# Tuning a minibinder against a HemS/ChuX domain protein

Target, a haemin-degrading HemS/ChuX domain-containing protein from Kushneria marisflavi (possibly one domain of it): MSHHRLRRVEANRAVAGHFSTALPRERFVMALAGACRRTQPTRASLIHAGGAHHHRARFKHFHQGRCNALRLESDHLTLSLDSSALHEVWQVVRPGPDGLATSLEAFDASGEMMLALDLAERG

Starting minibinder, 86 residues: NKRAHAVNIVRGFTKSAQELLDEAERTGDTEAAMDLIYEAQTLLMIVAFLLKKLRGDNSPEVRRLRRDYARVRAQLTAVTARVRAR

Computed backbone of the complex, before any changes:
């Protein structure tokens, strides 16, 4: 019998009120749109049990397309998400190159991360 | 059971953090390696918080988890130093 596989969303629930806060799903969509209004690159991440992938880009366009597609585009990168799969959103505090940073993490119904998006620290 | 859930998270995240640090050491791109290190640090912050909530639990299992945490926390420091020295 294999050990229970730990998922990131389970950790967010375990430390809720300390390092993590559950948010309405709409907050993630707002954050995608907000990333396009920034002049500085935004870090977008996919984090899973065996690794992490980080992309830093100046996102220029956000689209809510057909077939429940949410698209976030830069000059060299397109991130696409199925909005119908969006189940939970968490604001989390985590270490980064400039110290502790805040990000939003989006999860599907199975508890798997769809995308994490770093938030601007100051305005 | 809150205790059993916390113990499972501590075990799983300590192991995941160790694996991330191992991968960071094999990753030649310094920026990519540092991203893995930051994620390992995130997991260890969560582990440390949960071990604090298990204060007073002197079972052999939790004592082992505290030792594992200490070892991986030391690994985090060492790997960070080696990656930055590149």
């Amino acid at each position: 019998m294999s050990h229970h596989r730990l998922r990131r969303v389970e950790a967010n629930r375990a430390v809720a009120g300390h390092f993590s806060t559950a948010l309405p799903r709409e907050r993630f969509v707002m954050a995608l749109a907000g990333a396009c209004r920034r002049t500085q690159p935004t870090r977008a991440s996919l984090i899973h049990a065996g690794g992490a992938h980080h992309h830093r880009a100046r996102f220029k366009h956000f689209h809510q397309g057909r077939c429940n597609a949410l698209r976030l585009e830069s000059d060299h990168l397109t991130l696409s998400l199925d909005s119908s799969a969006l189940h939970e959103v968490w604001q989390v505090v985590r270490p980064g190159p400039d110290g502790l940073a805040t990000s939003l993490e989006a999860f599907d119904a199975s508890g798997e991360m769809m995308l994490a998006l770093d938030l601007a620290e100051r305005g | 059971n809150k205790r059993a859930h916390a113990v499972n998270i501590v075990r799983g995240f300590t192991k995941s953090a160790q694996e991330l640090l191992d991968e960071a050491e094999r990753t030649g791109d310094t920026e990519a390696a540092m991203d893995l290190i930051y994620e390992a640090q995130t997991l260890l912050m969560i582990v440390a918080f949960l071990l604090k909530k298990l204060r007073g639990d002197n079972s052999p299992e939790v004592r082992r988890l505290r030792r594992d945490y200490a070892r991986v926390r030391a690994q985090l420091t060492a790997v960070t130093a080696r990656v930055r020295a590149r």

The site includes a target helix carrying Ala11, Ala14 and Val15, the loops on either side, and the stretch from Arg94 to Pro97. The binder faces it with helices 1 and 2. All structures and binding effects here come from computation, not experiment.

Each design is compared with the reference, the best design up to that point.

## 1. Phe49Tyr/Leu50Glu

Predicted affinity is lower with these helix 2 changes. The binder's Phe49 rests against target Val15, His18 and Phe19, and Leu50 grazes target Ala14. The variant has no reliable pose. Adding a hydroxyl and a charge beside a largely nonpolar patch may be costly, though either could be responsible.

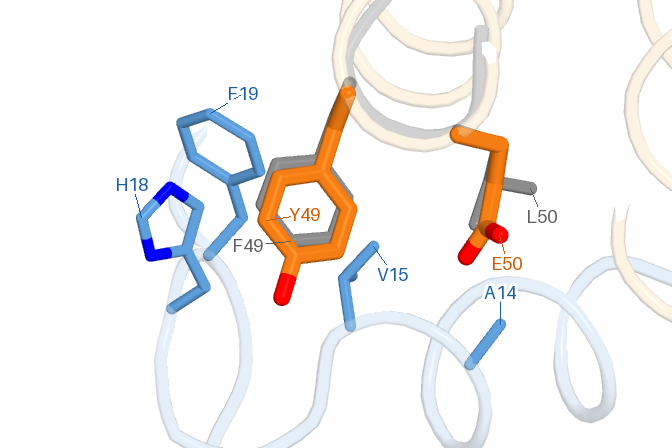
Phe49Tyr/Leu50Glu near target Ala14, Val15, His18 and Phe19, with old side chains gray, new ones orange and target residues blue. Only one of the repeated predictions is pictured each time, with dashes for its possible hydrogen bonds; some don't hold up in repeat predictions, and the text doesn't count them.

## 2. Gln41Ile

This helix 2 change underperforms in silico. Both glutamine and isoleucine lie against target Pro95, so the contacts do not explain the drop.

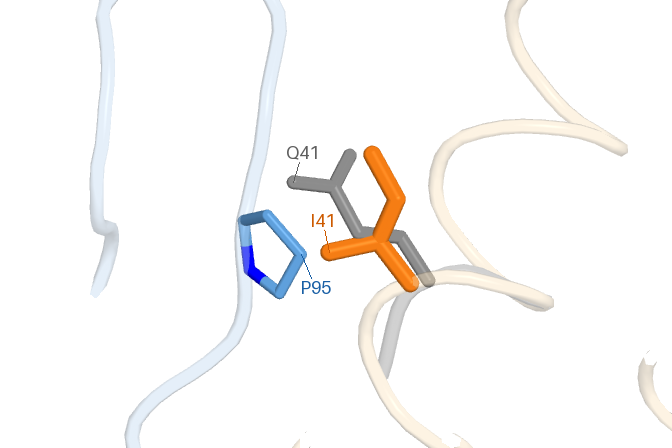
Gln41Ile beside target Pro95.

## 3. Thr42Ser

Thr42Ser, also on helix 2, is expected to enhance affinity. Threonine leans on target Arg94, whereas serine hydrogen-bonds to target Arg8 and touches Pro95. Dropping the methyl group may let the hydroxyl approach the arginine more easily. The reference now carries Ser42.

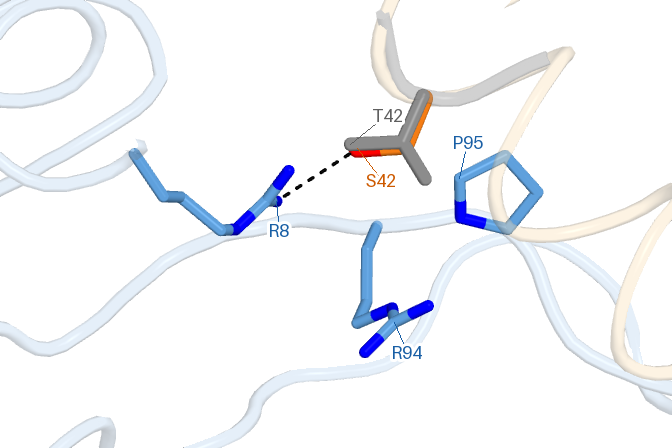
Thr42Ser among target Arg8, Arg94 and Pro95.

## 4. Asn8Met/Leu50Tyr

The pair is less likely to bind, by the model. On helix 1, Asn8 brushes target Leu6, while methionine finds no lasting partner. On helix 2, Tyr50 replaces a faint contact with target Val15 by packing on Ala14 and hydrogen-bonding to its backbone. However, the binder's Ile46 loses target Ala11. A new hydrogen bond does not guarantee a net gain.

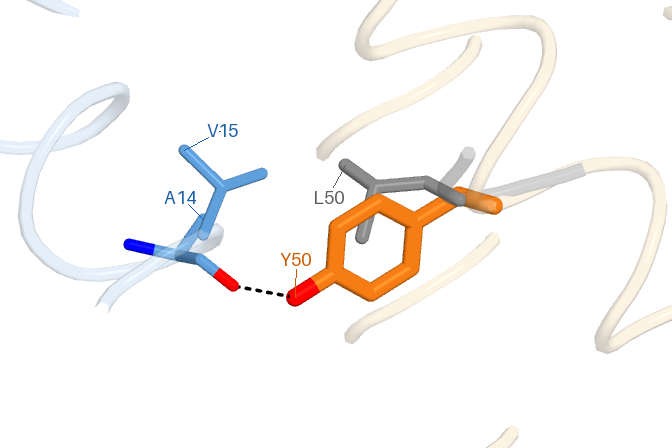
Leu50Tyr near target Ala14 and Val15.

## 5. Gln41His

Predicted affinity is about the same. Histidine keeps this helix 2 position against target Pro95, although the binder's Ser42 loses its own contact with that proline. Since isoleucine fared worse, position 41 may prefer a polar side chain or one without beta branching. Gln41 stays.

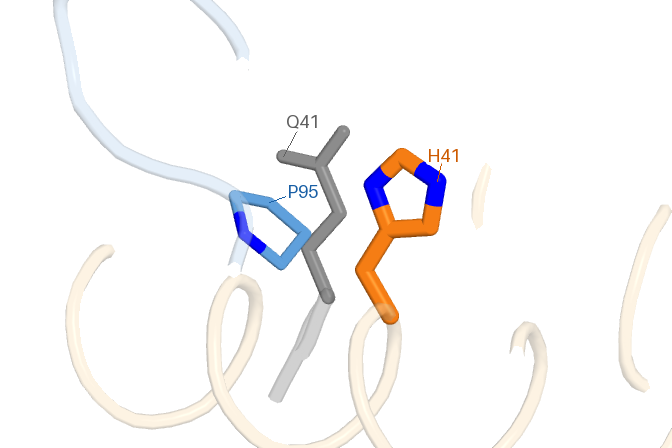
Gln41His beside target Pro95.

## 6. Phe13Tyr/Glu39Phe

These changes are expected to reduce affinity sharply. In the reference, Phe13 on helix 1 packs against target Leu6 and Ala11, and Glu39 on helix 2 forms salt bridges with target Arg8 and Arg94. The variant yields no dependable pose. Phenylalanine cannot balance the arginines' charge, and the tyrosine hydroxyl may suit the nonpolar patch poorly, but the two effects cannot be separated.

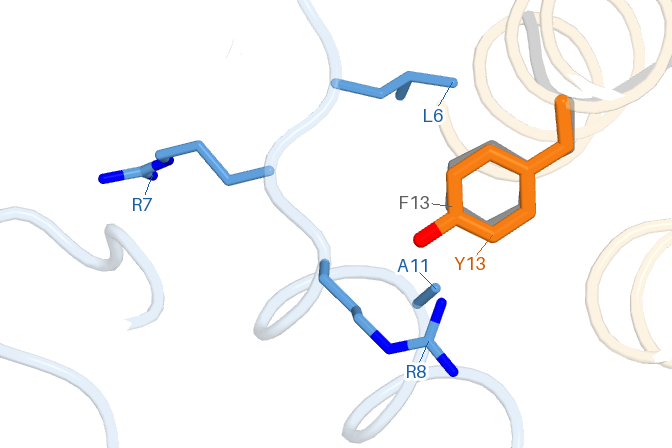
Phe13Tyr near target Leu6, Arg7, Arg8 and Ala11.

## 7. Leu20Tyr/Ile46Val

This design outperforms the reference in silico. Leu20 on helix 1 has no regular partner, and tyrosine only just reaches target His48. On helix 2, Ile46 contacts target Ala11, while the smaller valine contacts both Ala11 and Val15. Valine may sit more comfortably on the target helix, though either change could supply the gain. Both are carried forward.

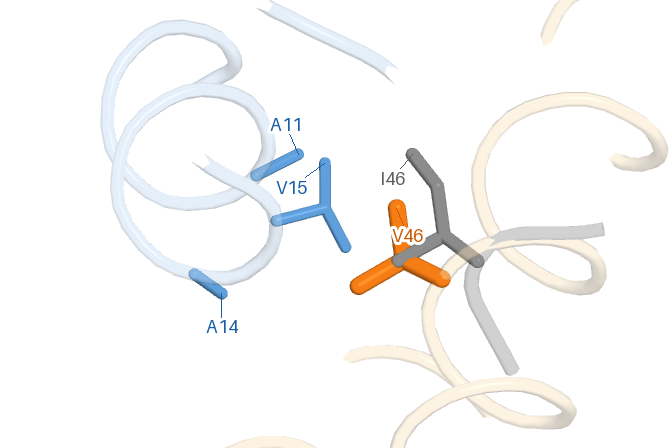
Ile46Val against target Ala11, Ala14 and Val15.

## 8. Lys15Glu

Reversing this helix 1 charge leaves predicted affinity essentially unchanged. Neither side chain holds a contact with the target, which probably explains the tolerance. The binder's Phe49 loses target Phe19 without evident cost. Lys15 stays.

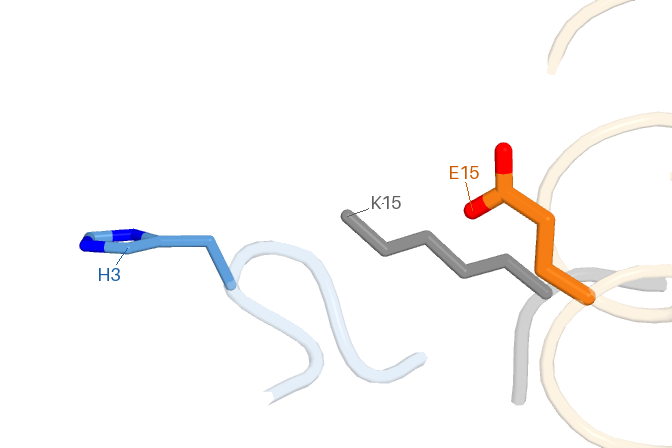
Lys15Glu with target His3 nearby.

## 9. Lys15Pro/Glu19Arg

The pair performs on a par with the reference in silico and is not kept. Position 15 remains out of contact, and Arg19, also on helix 1, gives up the salt bridge from Glu19 to target Arg5. That bridge may contribute little in this pose. Proline usually strains a helix, but no net penalty appears.

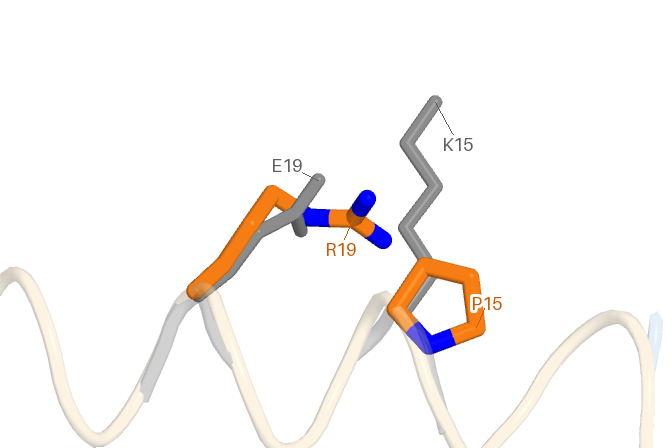
Lys15Pro/Glu19Arg, with the old binder laid onto the new pose and no target residue close enough to draw.

## 10. Tyr38Asn/Val46Ile

Predicted affinity is much lower with these helix 2 changes. The binder's Tyr38 covers target Gly96 and Pro97, while asparagine merely skims target Arg43. Ile46 keeps target Ala11 but loses Val15, and the binder's Tyr20 picks up target Gly51. Aromatic rings pack well on proline, so losing the ring plausibly hurts, although the return to isoleucine may contribute.

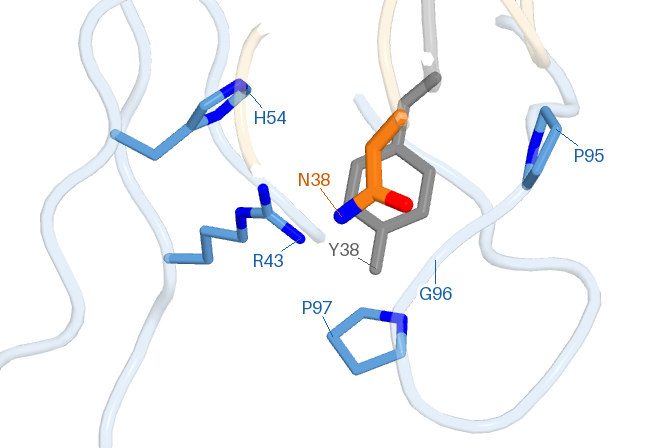
Tyr38Asn with target Arg43, His54, Pro95, Gly96 and Pro97.

## 11. Ala4Lys/Leu51Phe

The model finds this design about as likely to bind as the reference. Neither position 4 on helix 1 nor position 51 on helix 2 engages the target consistently, before or after. The binder's Phe49 again loses target Phe19. Neither change is retained.

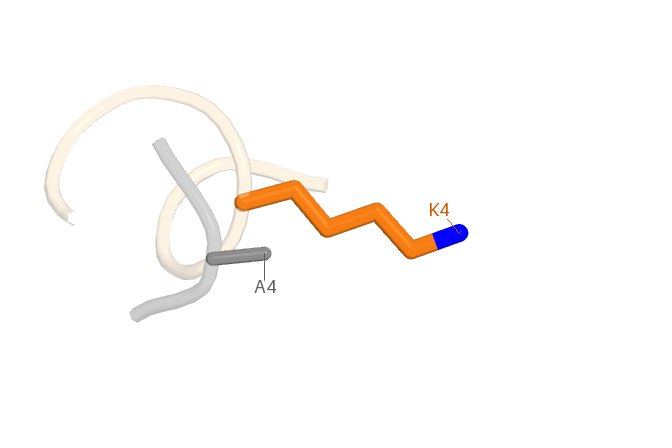
Ala4Lys, with no target residue close enough to draw.

## 12. Val46Tyr

This helix 2 change is expected to have little effect on affinity. Tyrosine keeps valine's contacts with target Ala11 and Val15, reaches Phe19 and hydrogen-bonds to Asn12. The binder's Leu50 also gains target Val15. There is evidently room for a ring, but the cost of accommodating it may offset the added contacts. Val46 stays.

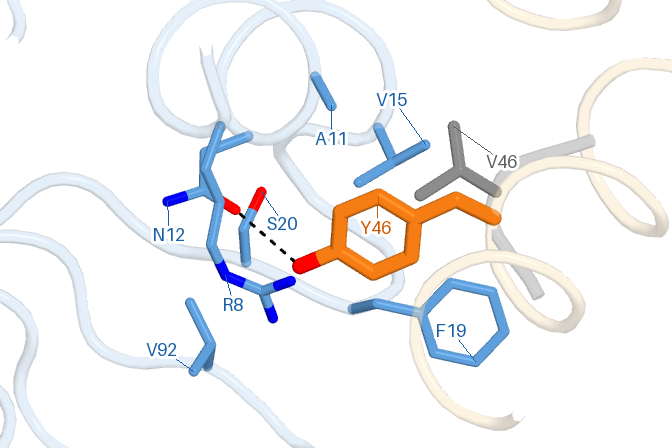
Val46Tyr surrounded by target Arg8, Ala11, Asn12, Val15, Phe19, Ser20 and Val92.

## 13. Phe13Arg/Asp35Glu

This pair underperforms badly in silico. The reference has Phe13 of helix 1 on target Leu6 and Ala11, and Asp35 of helix 2 on target His54. The model cannot place the variant with confidence. Arginine on a nonpolar patch, close to the target's own arginines, is the likelier culprit, though Asp35Glu is not tested alone.

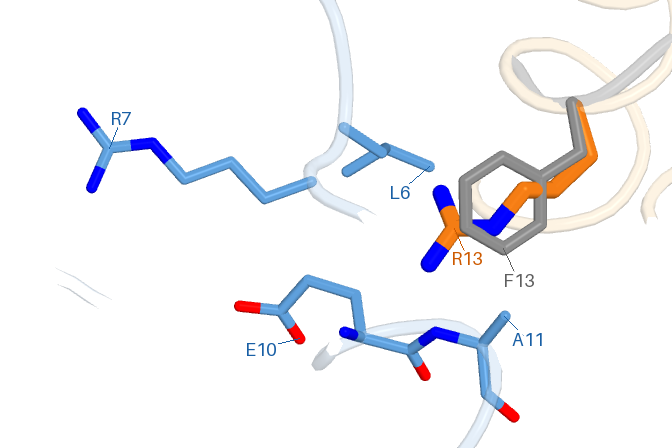
Phe13Arg near target Leu6, Arg7, Glu10 and Ala11, with the variant laid onto the earlier design's pose.

## 14. Phe13Asn/Tyr38Leu

Predicted affinity falls. Asn13 on helix 1 abandons target Leu6 and Ala11, whereas Leu38 on helix 2 keeps target Gly96 and Pro97 and adds Pro95. The binder's Asp35 gains a salt bridge to target Arg56, but Ser42 loses its hydrogen bond to target Arg8 and Val46 loses target Ala11. Because leucine still covers the proline loop, the missing phenylalanine seems the more probable cause.

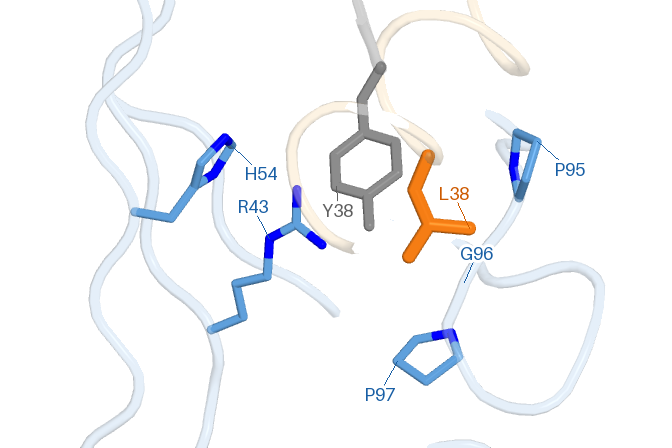
Tyr38Leu with target Arg43, His54, Pro95, Gly96 and Pro97.

## 15. Leu43His/Leu50His

Predicted affinity is much higher with these helix 2 changes. The old leucines only graze target Arg8 and Ala14. His43 now packs against target Leu6, and His50 hydrogen-bonds to the backbone of target Ala14.

The pose also shifts. On helix 1, Phe13 gains target Ala14, Lys15 gains target His4 and Ser16 gains target Arg5. On helix 2, Glu39 loses target Ile47, Ser42 loses its hydrogen bond to target Arg8, and Phe49 loses target Phe19.

Tyr50 also bonded to the Ala14 backbone in design 4, which fared worse, so the gain may owe more to closer engagement of the target's N-terminal loop. Neither histidine can be credited alone, and both join the reference.

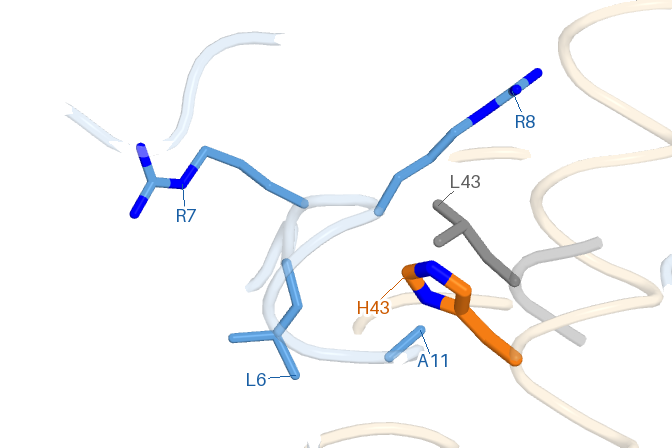
Leu43His near target Leu6, Arg7, Arg8 and Ala11.

## 16. Ser16Lys/Glu19Asn

By the model, this helix 1 variant is far less likely to bind. In the shifted reference, Ser16 lies against target Arg5 and Leu6 and hydrogen-bonds to the Leu6 backbone. Glu19 hydrogen-bonds to target Ser2 and His4, and to the backbone of His4 and Arg5. The variant has no convincing pose.

Lysine may crowd and repel this basic loop, while asparagine lacks glutamate's reach and charge. Replacing Glu19 was tolerated in design 9, but that was before the pose moved.

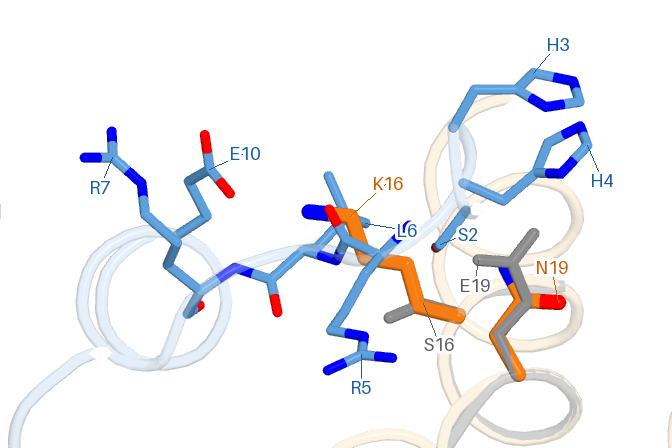
Ser16Lys/Glu19Asn along target Ser2 to Arg7 and Glu10, with the variant laid onto the earlier design's pose.

## 17. Phe13Tyr/Glu23Gln

These helix 1 changes are expected to reduce affinity greatly. Phe13 spans target Leu6, Glu10, Ala11 and Ala14, but tyrosine keeps only Leu6 and adds His4. Gln23 forfeits Glu23's salt bridge to target Arg5.

The pose moves, separating the binder's Ile9, Lys15 and Ser16 from target Ala14, His4 and Arg5, respectively. In exchange, Ser16 bonds to the backbone of target His4, Glu19 pairs with target Arg5, and Thr30 meets target Pro97. The added hydroxyl may dislodge the ring from the target helix, though the lost charge could matter too.

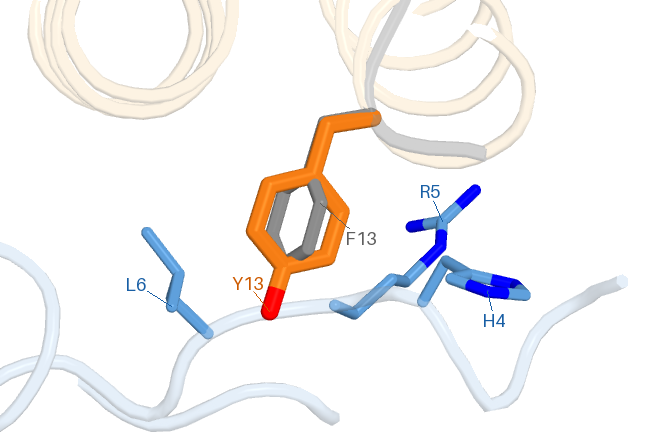
Phe13Tyr near target His4, Arg5 and Leu6, with the old binder laid onto the new pose.

## 18. Tyr20Phe

Predicted affinity holds about level with this helix 1 change. Phenylalanine still lies against target Arg5 but cannot make tyrosine's hydrogen bond to the backbone of target Leu6. The binder's Glu19 also loses its bond to the target Arg5 backbone. The hydroxyl therefore appears dispensable, though the reference keeps Tyr20.

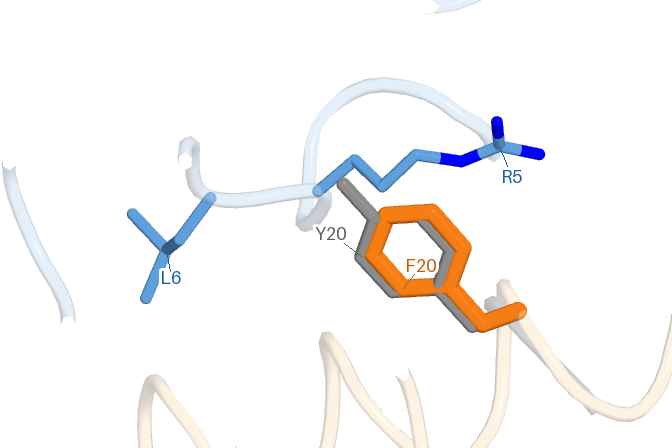
Tyr20Phe beside target Arg5 and Leu6.

## What this target wants from a binder

Design 15 is the best overall, combining Leu20Tyr/Thr42Ser/Leu43His/Ile46Val/Leu50His. It far outperforms the start in silico, and its interface is predicted with confidence.

Final sequence: NKRAHAVNIVRGFTKSAQEYLDEAERTGDTEAAMDLIYEAQSHLMVVAFHLKKLRGDNSPEVRRLRRDYARVRAQLTAVTARVRAR

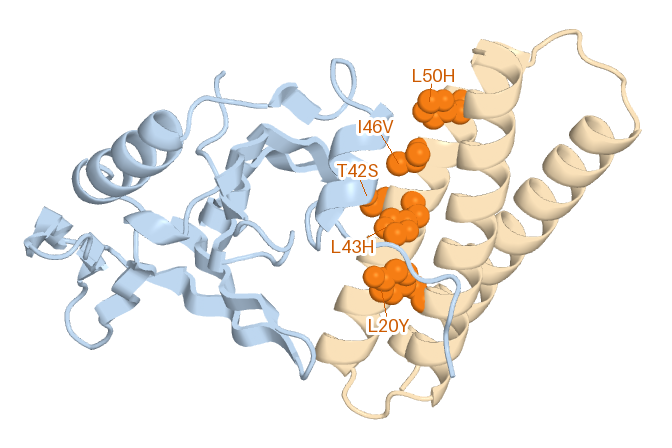
The final complex, with the target pale blue, the binder pale orange and side chains that differ from the start as orange spheres.

The predictions favor nonpolar cover for the target helix and the patch beside it, supplied by the binder's Phe13, Met45, Val46 and Phe49. Position 46 also accepts tyrosine. Every design replacing Phe13 fares worse, although each includes a second change. The target's Pro95 to Pro97 loop appears to suit a sizeable hydrophobic side chain at binder position 38, with glutamine or histidine at 41 and serine at 42.

Around that core, the favored design answers the target's positive charges with acids: Glu39 for target Arg8 and Arg94, and Glu23 for target Arg5. The binder's Ser16 and Glu19 hydrogen-bond to the N-terminal loop, with an aromatic ring at 20 alongside. His43 and His50 are favored as a pair.

The model argues against isoleucine at binder position 41. With less certainty, because the changes came in pairs, it disfavors polar groups at 13 and 49, asparagine at 38, lysine at 16, and removing the acids at 23, 39 or, in the final pose, 19.